Client: The target is a GAF domain-containing protein.

Target sequence: MTQPPGNSHATAQQVERDAALRALGLTGPDRDLDAFATRLAEAADMPYAMVNIFGSEQQFFGLHTPSDASDLPSVGRSMPLDHGFCPEVVDRKLPLILPDVFAHPRFAGNAVVDLIGIRTYAGAPLLHGGTVLGTVCYVGQEDQPLSTGRASLNLIQQHRDEVMAFLYQRAGYQP

Starting minibinder: MEEDEEVKVEVAKKGGMLEIEIYINDVLISALKVDRETAEERKKIFEKDPNPRIAELVVDAIDEFLEQ

In silico complex, binder last:
Amino acid sequence: MTQPPGNSHATAQQVERDAALRALGLTGPDRDLDAFATRLAEAADMPYAMVNIFGSEQQFFGLHTPSDASDLPSVGRSMPLDHGFCPEVVDRKLPLILPDVFAHPRFAGNAVVDLIGIRTYAGAPLLHGGTVLGTVCYVGQEDQPLSTGRASLNLIQQHRDEVMAFLYQRAGYQP
Amino acid sequence: MEEDEEVKVEVAKKGGMLEIEIYINDVLISALKVDRETAEERKKIFEKDPNPRIAELVVDAIDEFLEQ
């Protein structure tokens, strides 16, 4: 659980997360994590992908975003902890697949739908033991056929596993 | 057009693992695999799930798996 204000359980989880981030050398935006985000965006054929680390806010330590030459807006490297779809991934410690966010009224009202026109999402949790560090995710502005959900699930979980394997190898950590 | 979320789970047991797929409105939205060593931890997470139907269905599937 992330640290919302005033929750002692959230404080304990933040201590565990901070320790895990230090152990894995996750201190900020990272060229290798940007490369993972780009590979995910290319594999999913999506304009945005992130390696998203939860701390005092959501921070994109890996980011693939459209260039200024695109008709699509670029995005920055941070957003509030309660924005987007990744908080649900973190809370459940499970992937979330939304080929068409409008198929689910609960998700259609999310602020990112209005802010950058998101219509499709896939995300998976970055887990270090029982501690969630954040997510690997992609988003796009065109909904996808509902039948694509299983392929999206397999893809996002594969990339999540590749990111975690990379982090462990770089840190010399034995899971 | 307001719709209640219709939650379903599909379960399978393979090689000592329980596989659970979660569907909302007939759309796959998530999945998990549990074994007997991780089942209690997963159950605790889902007992607190804000969607009471997801909580009920996932917890019931895990409880049934643990009872055998």
């Amino acid at each position: 659980m992330t640290q919302p204000p005033g929750n002692s359980h959230a404080t304990a989880q933040q201590v565990e997360r901070d320790a895990a981030l230090r152990a894995l050398g996750l201190t900020g935006p990272d060229r290798d994590l940007d490369a993972f985000a780009t590979r995910l965006a290319e594999a999913a054929d999506m304009p945005y992908a992130m390696v998203n680390i939860f701390g005092s806010e959501q921070q994109f330590f890996g980011l693939h975003t459209p260039s200024d030459a695109s008709d699509l807006p670029s995005v920055g490297r941070s957003m509030p902890l309660d924005h987007g779809f990744c908080p649900e991934v973190v809370d459940r410690k499970l992937p979330l697949i939304l080929p068409d966010v409008f198929a689910h009224p609960r998700f259609a009202g999310n602020a990112v739908v209005d802010l950058i026109g998101i219509r499709t999402y896939a995300g998976a949790p970055l887990l270090h033991g029982g501690t969630v560090l954040g997510t690997v995710c992609y988003v796009g502005q065109e909904d996808q056929p509902l039948s694509t959900g299983r392929a999206s699930l397999n893809l996002i979980q594969q990339h999540r596993d590749e990111v975690m394997a990379f982090l462990y190898q770089r840190a010399g950590y034995q899971p | 057009m307001e719709e209640d979320e219709e939650v379903k789970v599909e379960v399978a047991k393979k090689g000592g693992m329980l596989e659970i797929e979660i569907y909302i409105n007939d759309v796959l939205i998530s999945a998990l695999k549990v074994d007997r060593e991780t089942a209690e931890e997963r159950k605790k997470i889902f007992e607190k799930d804000p969607n009471p139907r997801i909580a009920e269905l996932v917890v019931d599937a895990i409880d049934e798996f643990l009872e055998q």

Consultant: All structures and binding effects here are computed, not measured.

Client: In the first round, is D49W an upgrade over the starting binder?

Consultant: No, it's a predicted downgrade. D49, in a binder loop, forms a salt bridge with the target's R92. Tryptophan lies against target R92 and L94 instead, and binder R42 loses its hydrogen bond to the backbone of target K93. The added bulk apparently cannot replace the charge pair.

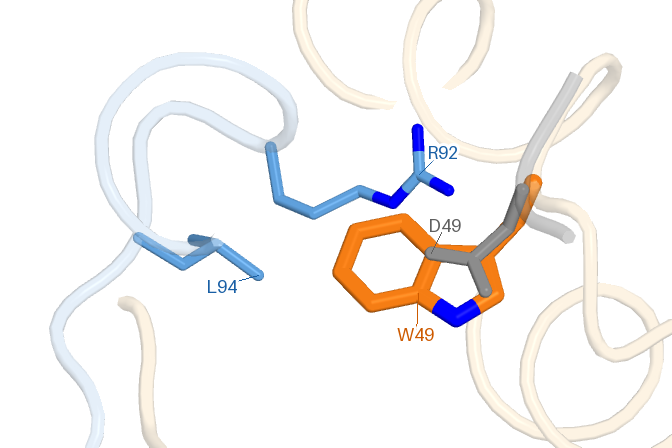
D49W beside target R92 and L94, with the old side chain gray, the new one orange and target residues blue. Here and below, any dashes link polar atoms that lie close in one sampled model; a bond that most other predictions lack is treated as absent in the text.

Client: Does D49L impair binding?

Consultant: Yes, predicted binding is severely impaired. Leucine is close to aspartate in size but has no charge to offer target R92, and the binder finds no reliable placement. That suggests the acid matters. The starting sequence remains the working design.

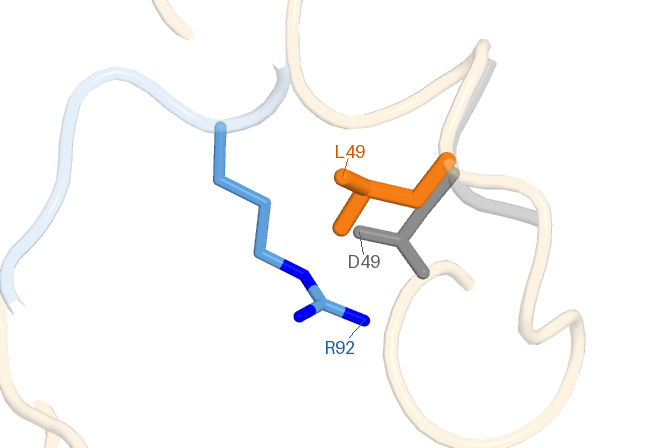
D49L near target R92, with the variant overlaid on the earlier pose.

Client: How does N51D with R53E compare with the working design in affinity?

Consultant: It is predicted to outperform it. The binder's loop residue N51 only grazes target R92 and R106, and R53, in its second helix, has no stable contact. Both new acids form salt bridges with target R106. Binder E5 also settles against target H104 and P105 and hydrogen-bonds to the R106 backbone. Surrounding that arginine with negative charge probably helps, though neither mutation can take the credit alone. Both carry forward.

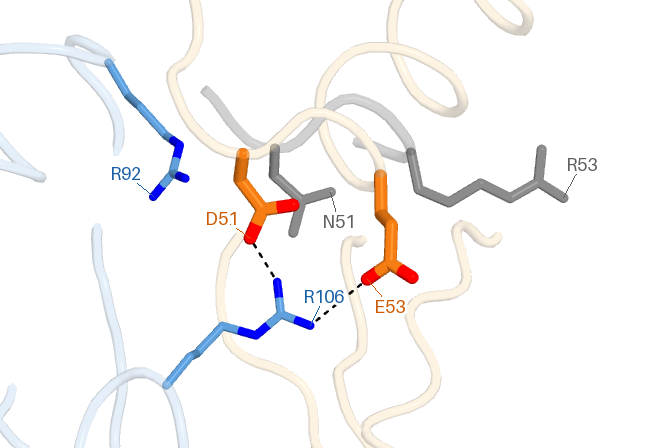
N51D and R53E with target R92 and R106.

Client: Is E5R with L28K an upgrade?

Consultant: No, it's a large predicted downgrade. Binder E5 has a salt bridge to target R106, while L28, on the binder's third strand, rests against target R150. The mutations put positive charge by both arginines, and no dependable complex emerges. Repulsion is plausible at either site.

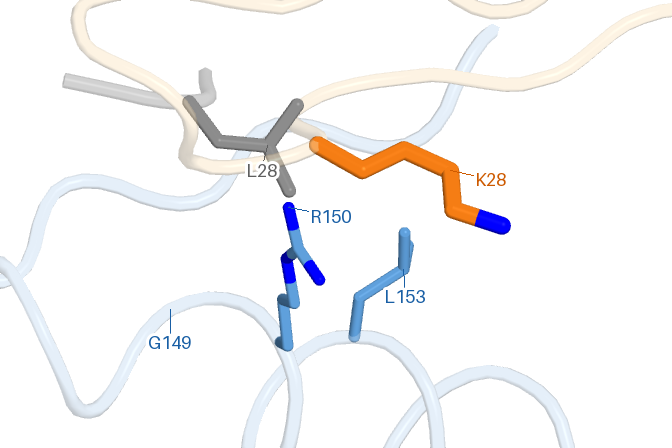
L28K with target G149, R150 and L153.

Client: Does L32P with D49L impair binding?

Consultant: Yes, modelled binding suffers badly, and the binder's position becomes uncertain. L32 normally touches target L94 from the third strand, where proline could disrupt backbone hydrogen bonding. D49L removes the acid facing target R92 and is already damaging alone, so the proline's share is unclear.

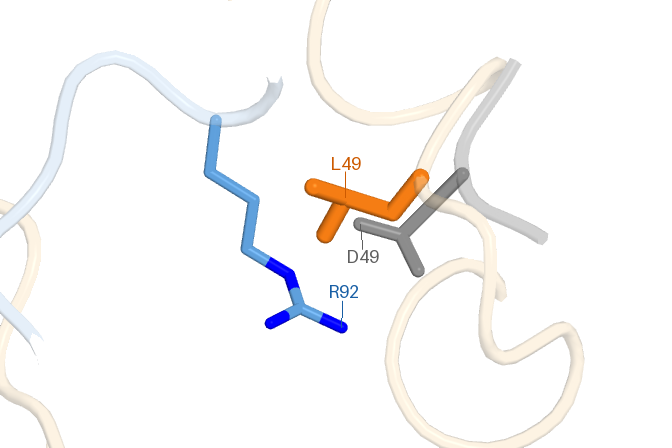
D49L near target R92, superimposed on the earlier design's pose.

Client: How does the D49T and D51T variant compare?

Consultant: Its predicted affinity falls far short of the working design's. Both threonines touch target R92, but the salt bridges to R92 and R106 disappear. Binder E5 leaves target H104 and P105, and binder R42 loses a hydrogen bond to the R92 backbone. New contacts from binder P50 and I54 to target D91 and R92, respectively, seem poor compensation.

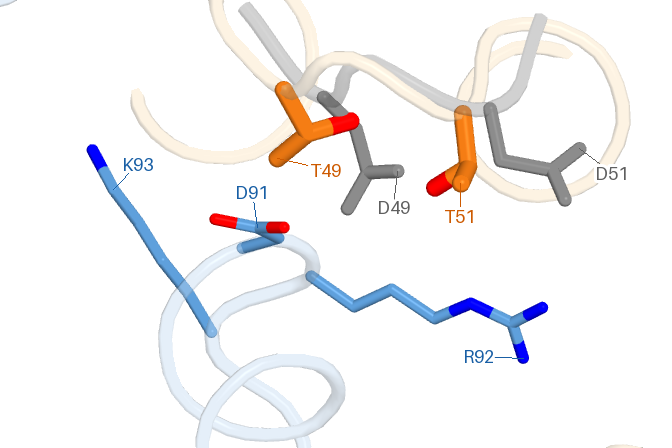
D49T and D51T with target D91, R92 and K93, the old binder overlaid on the new pose.

Client: Is Y23F an upgrade?

Consultant: No, it's predicted to be a sideways move. Y23, on the binder's second strand, hydrogen-bonds to target R150. Phenylalanine lacks the hydroxyl and only brushes that arginine, so the bond appears dispensable. The working design keeps Y23.

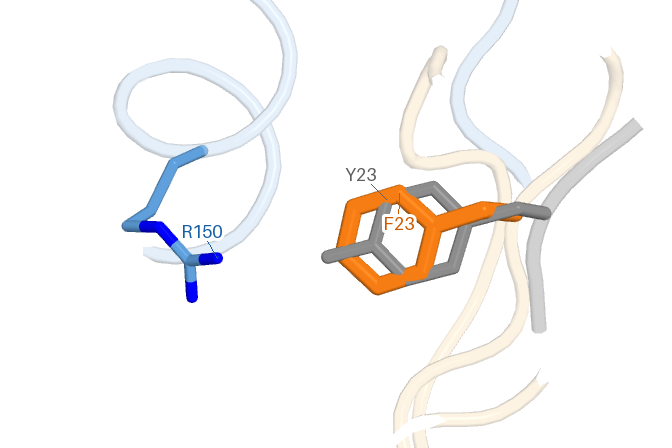
Y23F beside target R150.

Client: Does E21L with I24L impair binding?

Consultant: Yes, computed binding is impaired. On the second strand, E21 gives up its salt bridge with target R150, and its replacement hardly reaches target H104. The binder sits differently, with position 24 moving from target H104 and R106 to R150. Losing the charge pair may release the original arrangement, but this round doesn't separate the mutations.

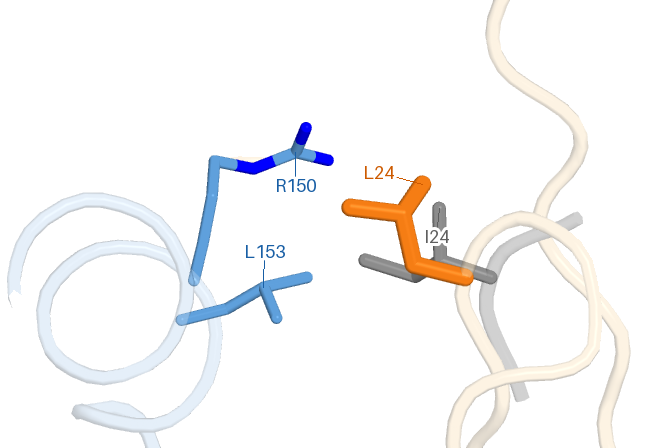
I24L with target R150 and L153, the old binder overlaid on the new pose.

Client: Where does A12S with D51N stand against the working design?

Consultant: It falls short in predicted affinity. Position 12, on the binder's first strand, makes no lasting contact either way. D51N trades the salt bridge with target R106 for glancing contacts with R92 and R106, and binder I24 loses touch with R106 too. A looser hold on that arginine is the likelier cause, although A12S could contribute.

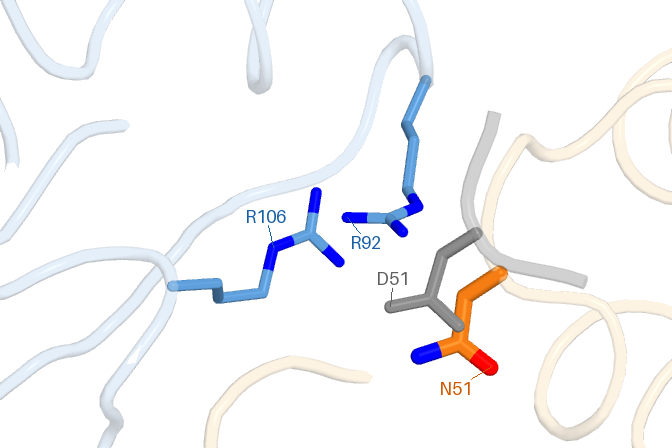
D51N with target R92 and R106.

Client: Is I24F with D49R an upgrade?

Consultant: No, the prediction is a steep downgrade. F24 lies against target R106 and F107, where isoleucine meets H104 and R106. R49 finds a salt bridge with target E88 but brings positive charge close to R92. Binder E5 also loses contacts with R106, and binder I29 with target L96. Charge reversal is a reasonable suspect given the earlier mutations at 49, but the larger ring may matter too.

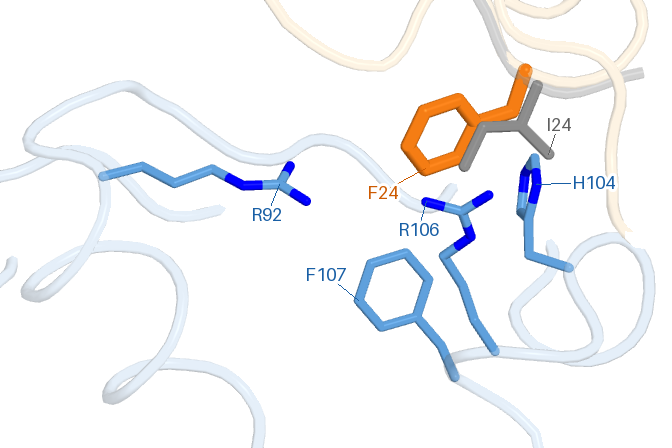
I24F with target R92, H104, R106 and F107.

Client: Does L28P with D51N impair binding?

Consultant: Yes, binding is expected to be much weaker, and no convincing bound arrangement appears. The mutations remove the leucine against target R150 and an acid paired with target R106. Proline may also distort the strand right beside binder I29, whose backbone hydrogen-bonds to that of target I97.

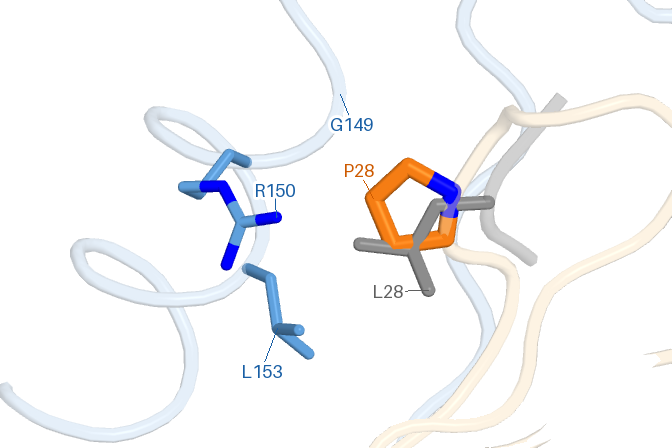
L28P with target G149, R150 and L153.

Client: I would like to know how V27W compares in affinity.

Consultant: It outperforms the working design in the predictions. On the binder's third strand, valine touches target H104 and L146. Tryptophan keeps both and also reaches P99, D100, A103 and P145. Its broad ring seems to cover a surface that valine is too small to span, outweighing a lost contact between binder I29 and target L96. V27W carries forward.

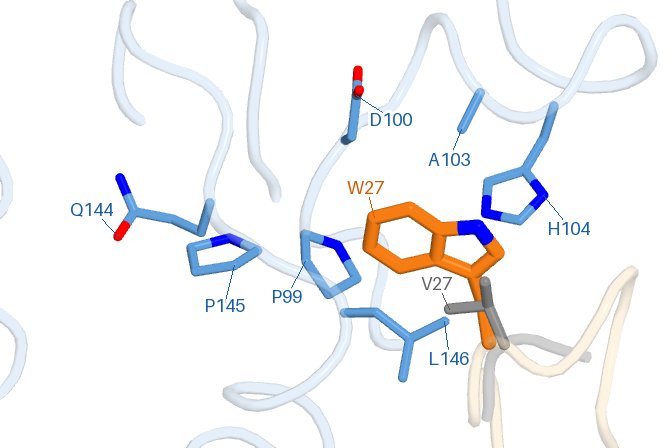
V27W among target P99, D100, A103, H104, Q144, P145 and L146.

Client: Is D51Y an upgrade on that?

Consultant: No, it's a sideways move in modelled binding. The salt bridge with target R106 gives way to tyrosine resting against the same residue. Aromatic rings can sit favorably on arginine, so position 51 may need a firm contact more than a charge. The working design keeps D51.

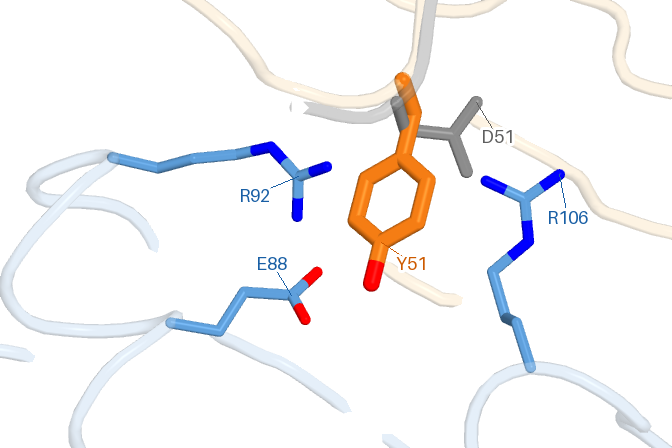
D51Y with target E88, R92 and R106.

Client: Does E2D impair binding?

Consultant: No, predicted binding is left intact. This loop position near the binder's N-terminus has no persistent target contact with either acid, so shortening it plausibly changes little. E2 stays.

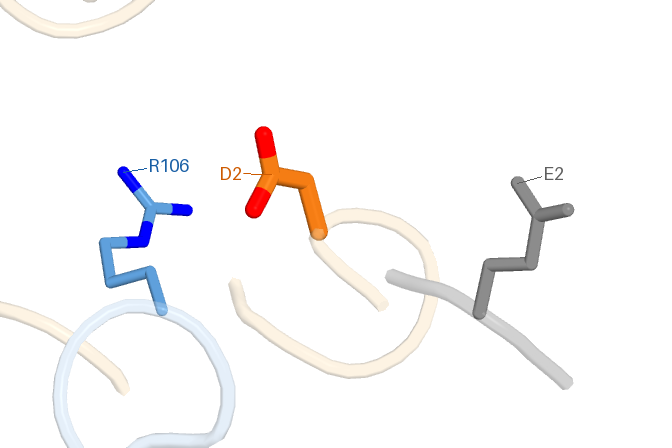
E2D and target R106, with the old binder overlaid on the new pose.

Client: How does D4N with F46M compare?

Consultant: Its computed affinity beats the working design's. Binder loop position 4 has no regular target contact before or after. In the first helix, F46 leans on target R92 and L94, whereas methionine keeps only R92, and binder I45 loses contact with target K93. These contacts don't explain the gain, and neither mutation is tested alone. Both carry forward.

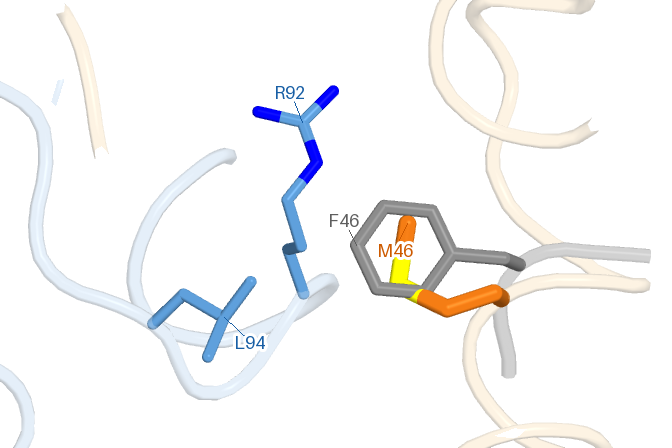
F46M with target R92 and L94.

Client: Is E53W an upgrade?

Consultant: No, it's a major predicted downgrade. E53 pairs with target R106, while tryptophan finds no steady partner. Binder E5 also loses its salt bridge with R106 and its contact with target P105. Binder D51 gains a bridge to target R92 but sits near the like-charged E88. E53 therefore seems to help organize the acids around R106.

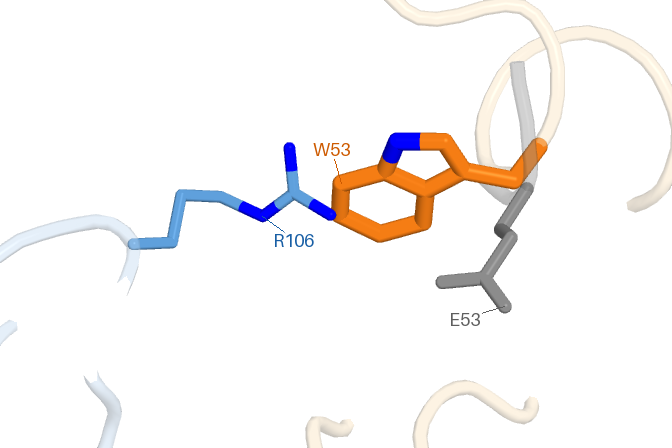
E53W with target R106.

Client: Does S30Y impair binding?

Consultant: Yes, predicted binding drops sharply. The small serine on the binder's third strand hydrogen-bonds to the backbone of target P95. With tyrosine, the binder cannot be placed with confidence. The ring probably lacks room where the two chains run so close together.

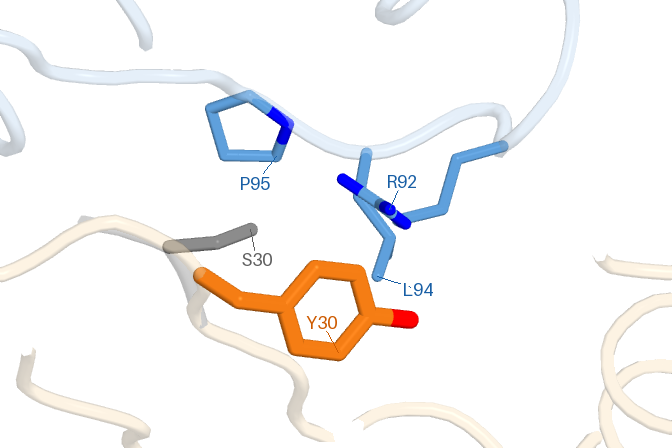
S30Y with target R92, L94 and P95, the variant overlaid on the earlier pose.

Client: How does I24Y with L28Q compare?

Consultant: It falls well short of the working design in predicted affinity. Y24 keeps isoleucine's contact with target H104 but not with R106. Where leucine rests on target R150, Q28 only skims I97, R150 and L153. The binder shifts, and its E5 no longer lies against target H104, P105 and R106. Extra bulk at 24, polarity at 28, or both could be responsible.

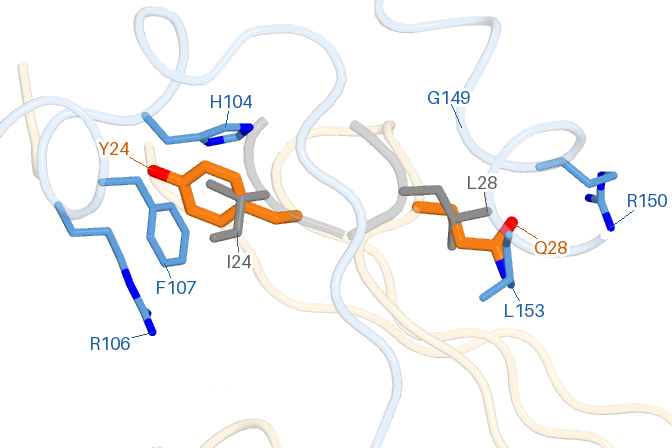
I24Y and L28Q with target H104, R106, F107, G149, R150 and L153.

Client: Which design is best overall?

Consultant: The one carrying D4N, V27W, F46M, N51D and R53E. It is predicted to bind far better than the start, with a confidently modelled interface.

Final sequence: MEENEEVKVEVAKKGGMLEIEIYINDWLISALKVDRETAEERKKIMEKDPDPEIAELVVDAIDEFLEQ

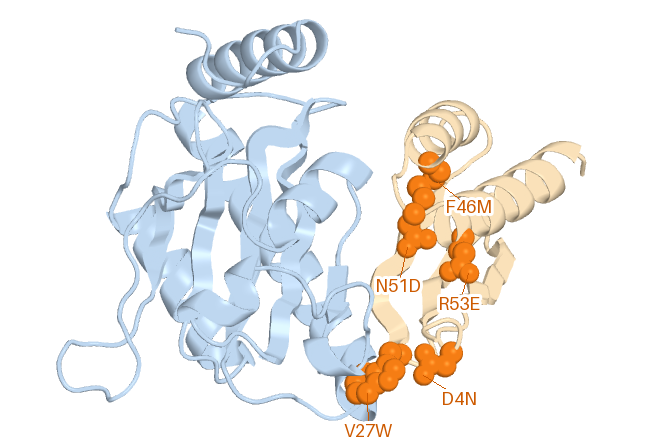
The final complex, with the target pale blue, the binder pale orange and side chains that differ from the start as orange spheres.

Client: What does this target want from a binder?

Consultant: The predictions favor acids facing its arginines: binder D49 at target R92, E5 and E53 at R106, and, less certainly, E21 at R150. Binder position 51 can engage R106 with either aspartate or tyrosine.

They also favor a closely fitted third strand, with binder I29 and a small S30 hydrogen-bonding to the target backbone at I97 and P95, and leucines 28 and 32 against target R150 and L94. Position 27 rewards a large aromatic spanning the target surface around P99, H104 and L146. The best design also keeps I24 against target H104 and R106, and its first helix meets target R92 through R42, I45 and M46, though the methionine's benefit is seen only alongside D4N. The hydroxyl of binder Y23 looks optional.

The predictions argue against replacing the binder's D49, putting tryptophan at 53 or adding bulk at 30. Positive charges facing the target's arginines and prolines in the third strand also look best avoided, although that evidence comes only from paired mutations.